# Fitting a minibinder to a UPF0033 protein

How can a small protein cover a surface where greasy, polar and charged side chains lie side by side? Burying the greasy ones is favorable, but the others lose contact with water and may need new partners. That is the problem posed by a mostly helical site on a UPF0033 domain-containing protein from Pseudoalteromonas.

Target sequence: MSLFKTKNEEPKVIDLRGYQCPQLFVQFKWQLKSMCVGRIRFIYSDAQDISDVKRYLCGHSYHHACLNEGTFNYIEVHVTDV

Starting minibinder, 88 residues: SSSSPSEALAELVKRLKAFPEALAKGLEAGKMNKPEDKKAFKAAGLEEAKEALEKIAEIAKKENNKELAKEAEDLVEDYDDMLKVVNS

In silico complex, binder last:
């Protein structure tokens, strides 16, 4: 009950639009690995190359969804207990 | 010694996690804009630490310590990412 949040609460939002490769991937991975259990949403723009991000999420079997809303793109990752 | 080799190696892996965390915090703070900062990270022995982690992963596999091997391999990936940043 005193825990940070339930897993269906508001996602943590990380805006990656300020980074270029390779710093973008380092920041992505650090934020992702700092999550306990919950949802984290990464904002990126069409101008950014996020192929390494997608490859990492798939290669490590993270549950994730890509969302597109006009000029804004998000990847939401569901971090679960292991 | 009384420590198992795997326990000693697990402690070393734990200490080597501090460097990727320091780089990521530095990037968040905007501190990788200066050549001096990149040079300082390189001078801290990033490549040597990566080589040590690769050896730890090999040893852990030979001892059937899947948890340590995975931990070391994940950290090697983190060190590779850091090397891309400091070499960019």
């Amino acid at each position: 009950m005193s825990l940070f949040k339930t897993k269906n609460e508001e996602p943590k939002v990380i805006d990656l639009r300020g980074y270029q490769c390779p710093q973008l991937f380092v920041q992505f991975k650090w934020q992702l690995k700092s999550m306990c259990v919950g949802r984290i949403r990464f904002i990126y723009s069409d101008a950014q190359d996020i192929s390494d991000v997608k490859r990492y999420l798939c290669g490590h079997s993270y549950h994730h969804a890509c969302l597109n809303e006009g000029t804004f793109n998000y990847i939401e990752v569901h971090v679960t207990d292991v | 010694s009384s420590s198992s080799p795997s326990e000693a190696l697990a402690e070393l892996v734990k200490r080597l996690k501090a460097f990727p965390e320091a780089l990521a915090k530095g990037l968040e703070a905007g501190k990788m804009n200066k050549p001096e900062d990149k040079k300082a990270f390189k001078a801290a022995g990033l490549e040597e630490a990566k080589e040590a982690l690769e050896k730890i992963a090999e040893i852990a596999k030979k001892e059937n310590n899947k948890e340590l091997a995975k931990e070391a391999e994940d950290l090697v990936e983190d060190y590779d990412d850091m090397l891309k940043v400091v070499n960019s």

All structures and effects here are computed, by predicting each complex and evaluating its interface, and none is measured. Mutations are always in the binder. Each mutant is built from and compared with the reference, the best design so far, which is initially the starting design.

## The ends of helices 4 and 1

Q: E77R+V85I reverses a charge and enlarges a branched side chain in helix 4. The starting design has no reliable placement on the target, so the old contacts are unknown. What happens?

A: The pair is predicted to be deleterious and is dropped. The mutant cannot be placed reliably either, so no contacts explain the result.

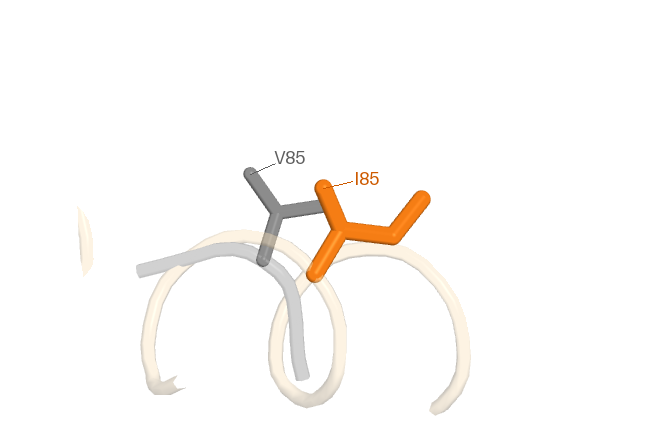
V85I, with the old binder laid onto the new pose; close-ups show old side chains in gray, new ones in orange and target residues in blue, though none is near enough here. The close-ups each come from a single predicted structure, whose polar contacts are dashed; the discussion ignores those that don't recur across predictions.

Q: L27I+E28Q reshapes a hydrophobic side chain and turns an acid into an amide in helix 1. Again, the old contacts are unknown. What is the effect?

A: It is predicted to be strongly beneficial, and this mutant becomes the reference. The binder now takes a defined position, with I27 against target Y19, Q23 and V26, and Q28 against target W30. Isoleucine may fit that patch better, and a neutral amide probably costs less than an acid to hold beside an indole ring. Neither mutation can be credited alone.

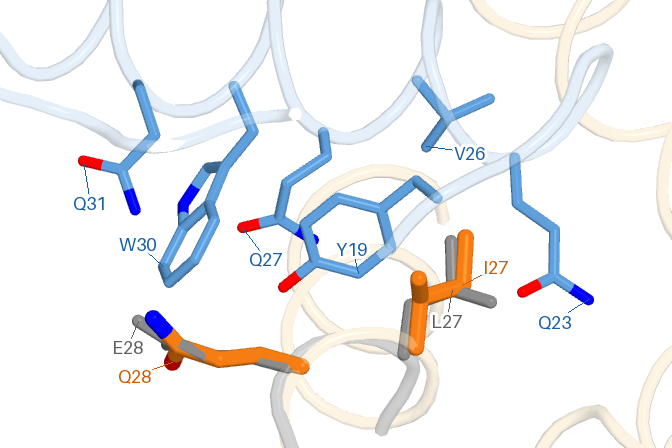
L27I+E28Q with target Y19, Q23, V26, Q27, W30 and Q31.

## Opposite target V26, K29, W30 and K33

Q: L23 in helix 1 grazes target V26, and D74 in helix 4 just reaches target K33. How does L23K+D74R fare?

A: This mutant is predicted to be strongly deleterious, and the reference stands. The binding position becomes uncertain. Plausibly, lysine is a poor neighbor for the target's valine, or arginine repels the target's lysine.

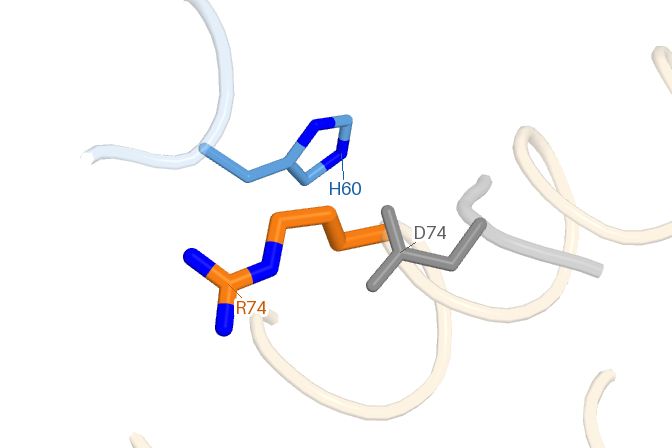
D74R with target H60.

Q: D78 in helix 4 forms salt bridges with target K29 and K33, while the terminal S88 rests on target P22. What does D78Q+S88I do?

A: The change is predicted to be strongly deleterious and is discarded. No dependable complex emerges. Glutamine can form hydrogen bonds but cannot offset the lysines' charge, a likely cause, although the bulkier terminal residue may contribute.

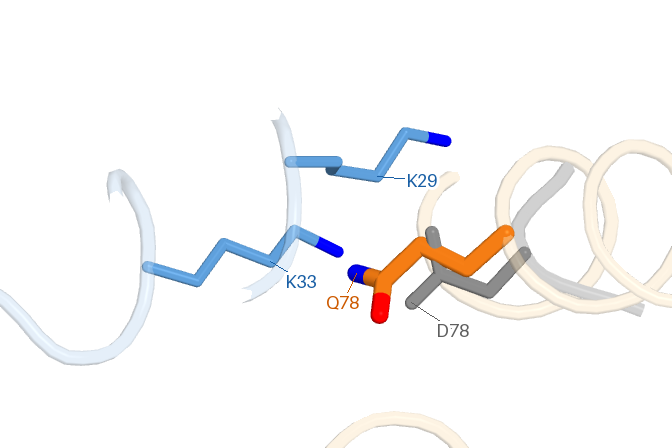
D78Q laid onto the earlier pose, with target K29 and K33.

Q: N33H+D78R alters a loop residue that brushes target Q23, along with the same partner of target K29 and K33. What follows?

A: It too is predicted to be strongly deleterious, leaving the reference as it is. The binder loses its defined position. Arginine should repel the lysines, and both D78 mutants suggest that an acid belongs here, though neither isolates that position.

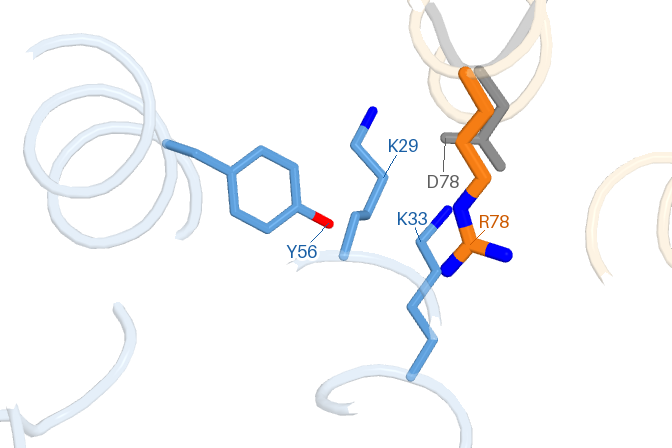
D78R laid onto the earlier pose, with target K29, K33 and Y56.

Q: A24 in helix 1 lies against target W30 and has a backbone hydrogen bond to target Q27. What about A24K?

A: On its own, this mutation is predicted to be strongly deleterious, and it is rejected. The model no longer settles on a placement. A backbone hydrogen bond implies a close approach, which probably leaves room for a methyl group but not for a long, charged chain near the target's lysines.

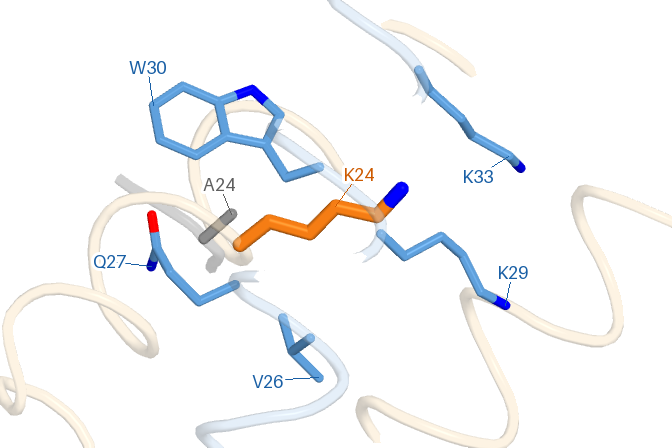
A24K laid onto the earlier pose, with target V26, Q27, K29, W30 and K33.

Q: In helix 1, K25 leans on target W30, and I27 meets target Y19, Q23 and V26. How does K25Q+I27S compare?

A: The pair is predicted to be strongly deleterious and is not kept. Its contacts cannot be assigned reliably. Small, polar serine would give up most of the surface that isoleucine buries, and losing the lysine beside the tryptophan could also matter.

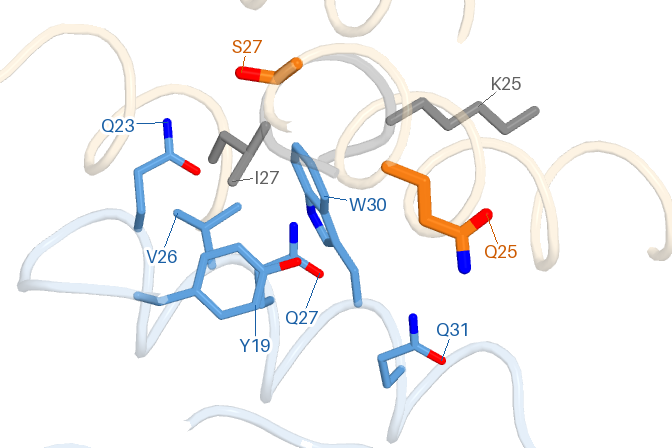
K25Q+I27S with target Y19, Q23, V26, Q27, W30 and Q31.

## Helices 4, 1 and 2 around the interface

Q: K70 in helix 4 has no persistent contact with the target. What comes of K70R, which preserves its charge?

A: K70R is predicted to be beneficial and joins the reference. The arginine has no lasting partner on the target either, so the contacts do not explain the gain.

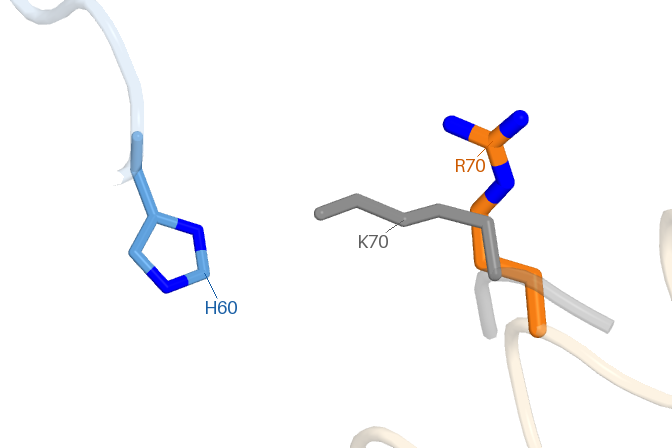
K70R with target H60.

Q: F19L+M82S shrinks hydrophobic residues in helices 1 and 4, neither in regular contact with the target. What is the result?

A: Together they are predicted to be beneficial, and both are carried forward. S82 now lightly touches target V26, while L19 stays out of contact. The helices may settle differently with smaller side chains, but so faint a contact explains little, and the credit cannot be divided.

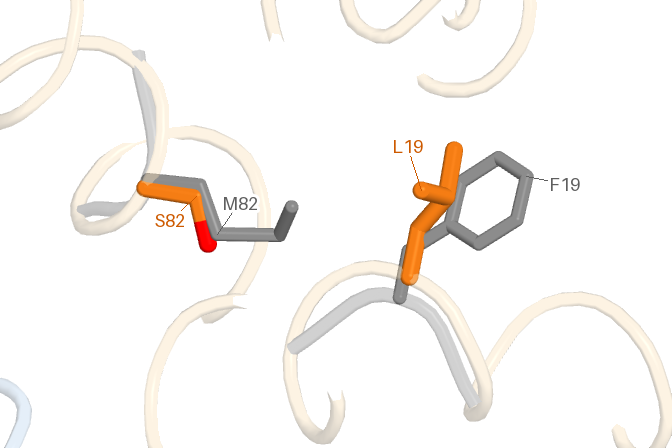
F19L+M82S, with no target residue near enough to draw.

Q: A43 in helix 2 does not engage the target. What does adding a charge through A43E do?

A: The mutation is predicted to be neutral, so the reference keeps alanine. The glutamate finds no target partner, which probably explains the indifference.

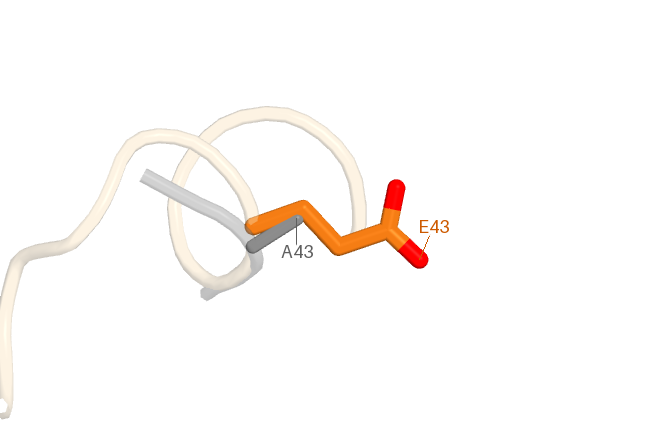
A43E, with no target residue in drawing range.

Q: A29Q+A43E repeats that mutation and lengthens a helix 1 alanine that also lacks a stable target contact. How does it fare?

A: The combination is likewise predicted to be neutral and is set aside. Neither new residue engages the target. Although it adjoins binder Q28, position 29 presumably points elsewhere, since each step along a helix turns about 100 degrees.

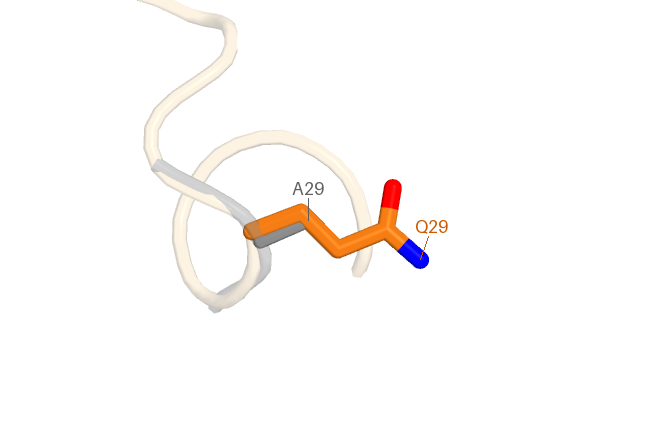
A29Q, with no target residue close enough to show.

## Target P22, Q23 and V26, and the surrounding binder

Q: In helix 1, E21 lies on target W30, and I27 sits against target Y19, Q23 and V26. What does E21L+I27W, with its added hydrophobic surface, produce?

A: It is predicted to be strongly deleterious, and the reference holds. The binder's placement becomes unreliable. Tryptophan may be too large where serine was too small and polar, suggesting a medium aliphatic residue at position 27. Both of those mutants also alter a neighbor of target W30, however, so the cause remains open.

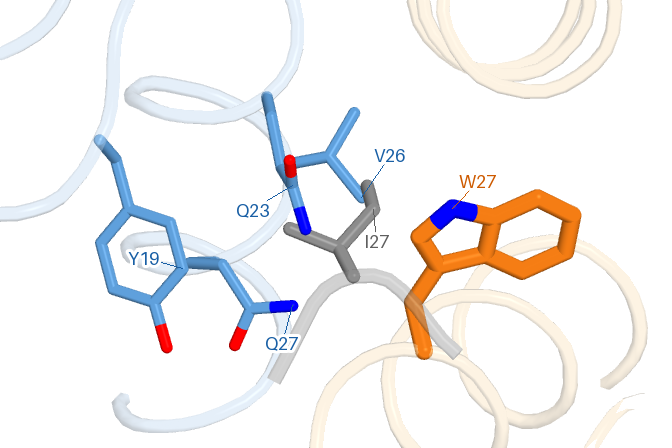
I27W with target Y19, Q23, V26 and Q27.

Q: V85 in helix 4 nestles against target P22, Q23 and V26. What is the effect of V85E?

A: This single mutation is predicted to be strongly deleterious, so valine stays. The complex loses its defined arrangement, probably because a carboxylate would shed water against proline and valine without gaining a countercharge. The earlier V85I says little about size, since it came with E77R in a binder that had no settled position.

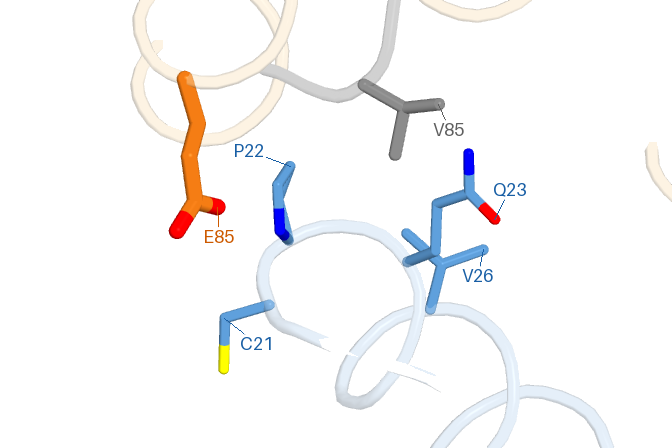
V85E laid onto the earlier pose, with target C21, P22, Q23 and V26.

Q: V13I+N64G enlarges a helix 1 residue and removes a loop side chain. Neither old residue holds a target contact. What happens?

A: The pair is predicted to be neutral and is not adopted. I13 and G64 also stay clear of the target, so the interface is probably undisturbed.

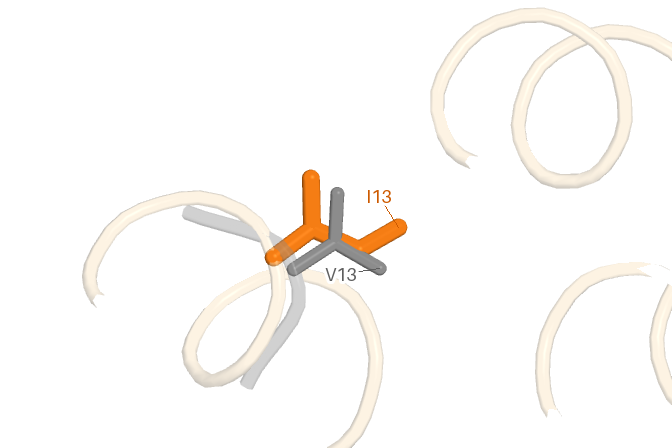
V13I, with no target residue near enough to appear.

Q: E63 in helix 3 and L83 in helix 4 have no regular target partners. How does E63V+L83I compare?

A: This mutant is predicted to be neutral, and the reference is unchanged. Neither replacement gains a contact, and the lost acid, unlike binder D78, had no salt bridge to the target to give up.

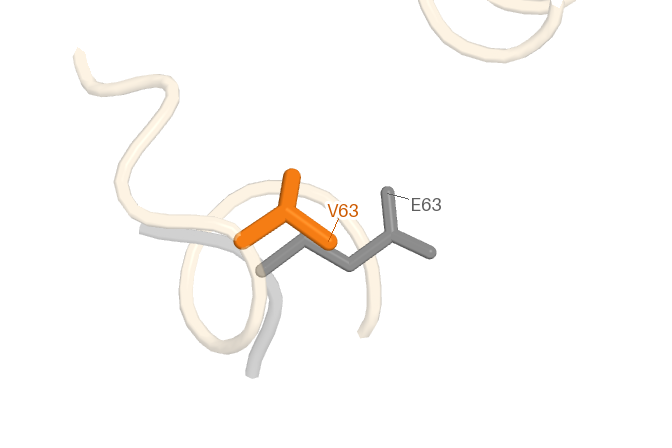
E63V, with no target residue within drawing distance.

Q: K84 in helix 4 and the terminal S88 both rest against target P22. What does K84V+S88L, which makes both hydrophobic, do?

A: The double mutation is predicted to be strongly deleterious and is dropped. No trustworthy placement remains. Valine may lack lysine's reach and favors helices less, while leucine may crowd the proline. Both mutants with a bulky residue at position 88 fare poorly, but each carries another mutation.

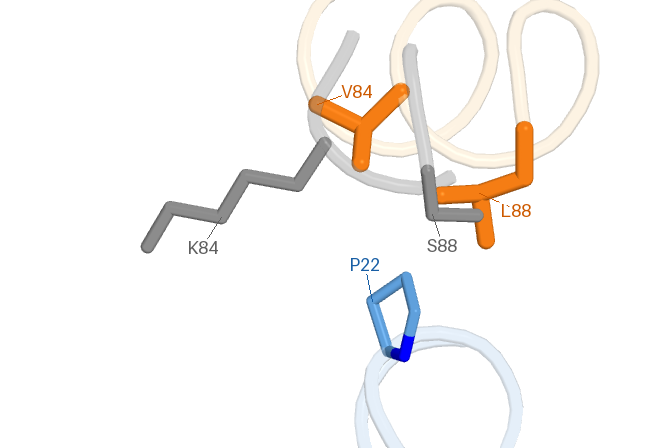
K84V+S88L with target P22.

Q: L83 adjoins K84 in helix 4 but makes no sustained target contact. What about L83I alone?

A: It is predicted to be neutral, and leucine is retained. Isoleucine makes no lasting contact either, consistent with the result for E63V+L83I.

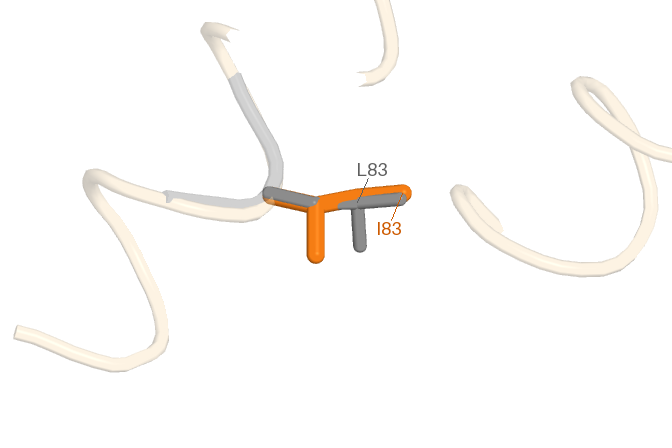
L83I, with no target residue close enough to draw.

## The whole interface

The best design carries F19L+L27I+E28Q+K70R+M82S. Relative to the start, this set is predicted to be strongly beneficial, and its interface is modelled with confidence.

Final sequence: SSSSPSEALAELVKRLKALPEALAKGIQAGKMNKPEDKKAFKAAGLEEAKEALEKIAEIAKKENNKELAREAEDLVEDYDDSLKVVNS

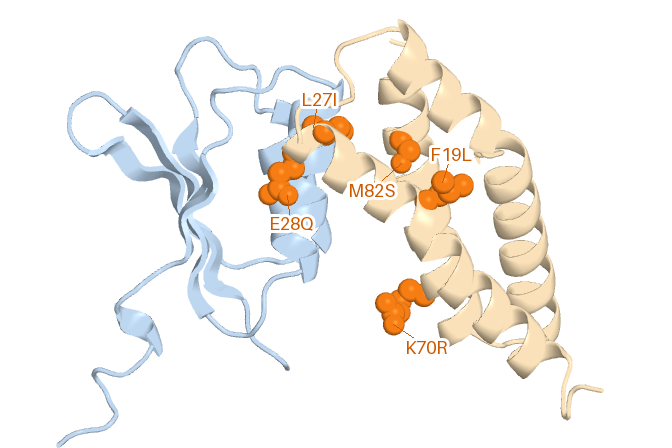
The final complex, with the target pale blue, the binder pale orange and side chains that differ from the start as orange spheres.

The predictions favor a compact hydrophobic center, with binder I27 on target Y19, Q23 and V26, and binder V85 on target P22, Q23 and V26. Binder K84 and S88 also cover target P22, and the backbone hydrogen bond of binder M32 to target Q23 adds a polar link.

At target W30, they favor a small residue at binder position 24, where alanine allows a backbone hydrogen bond to target Q27. The longer polar side chains of binder E21, K25 and Q28 lie against the same tryptophan.

Opposite the target's lysines, they favor acids along helix 4. In the final model, binder D74 pairs with target K33, D78 with target K29 and K33, and D81 with target K29 while also touching target F25. Binder L19, R70 and S82 come from favorable mutants, though contacts do little to explain them.

The clearest things to avoid are a long positive side chain at binder position 24 and an acid at 85, each tested alone. Paired mutations also argue against removing or reversing the charges at 74 and 78, a tiny or very large residue at 27, and bulky hydrophobic residues at 88.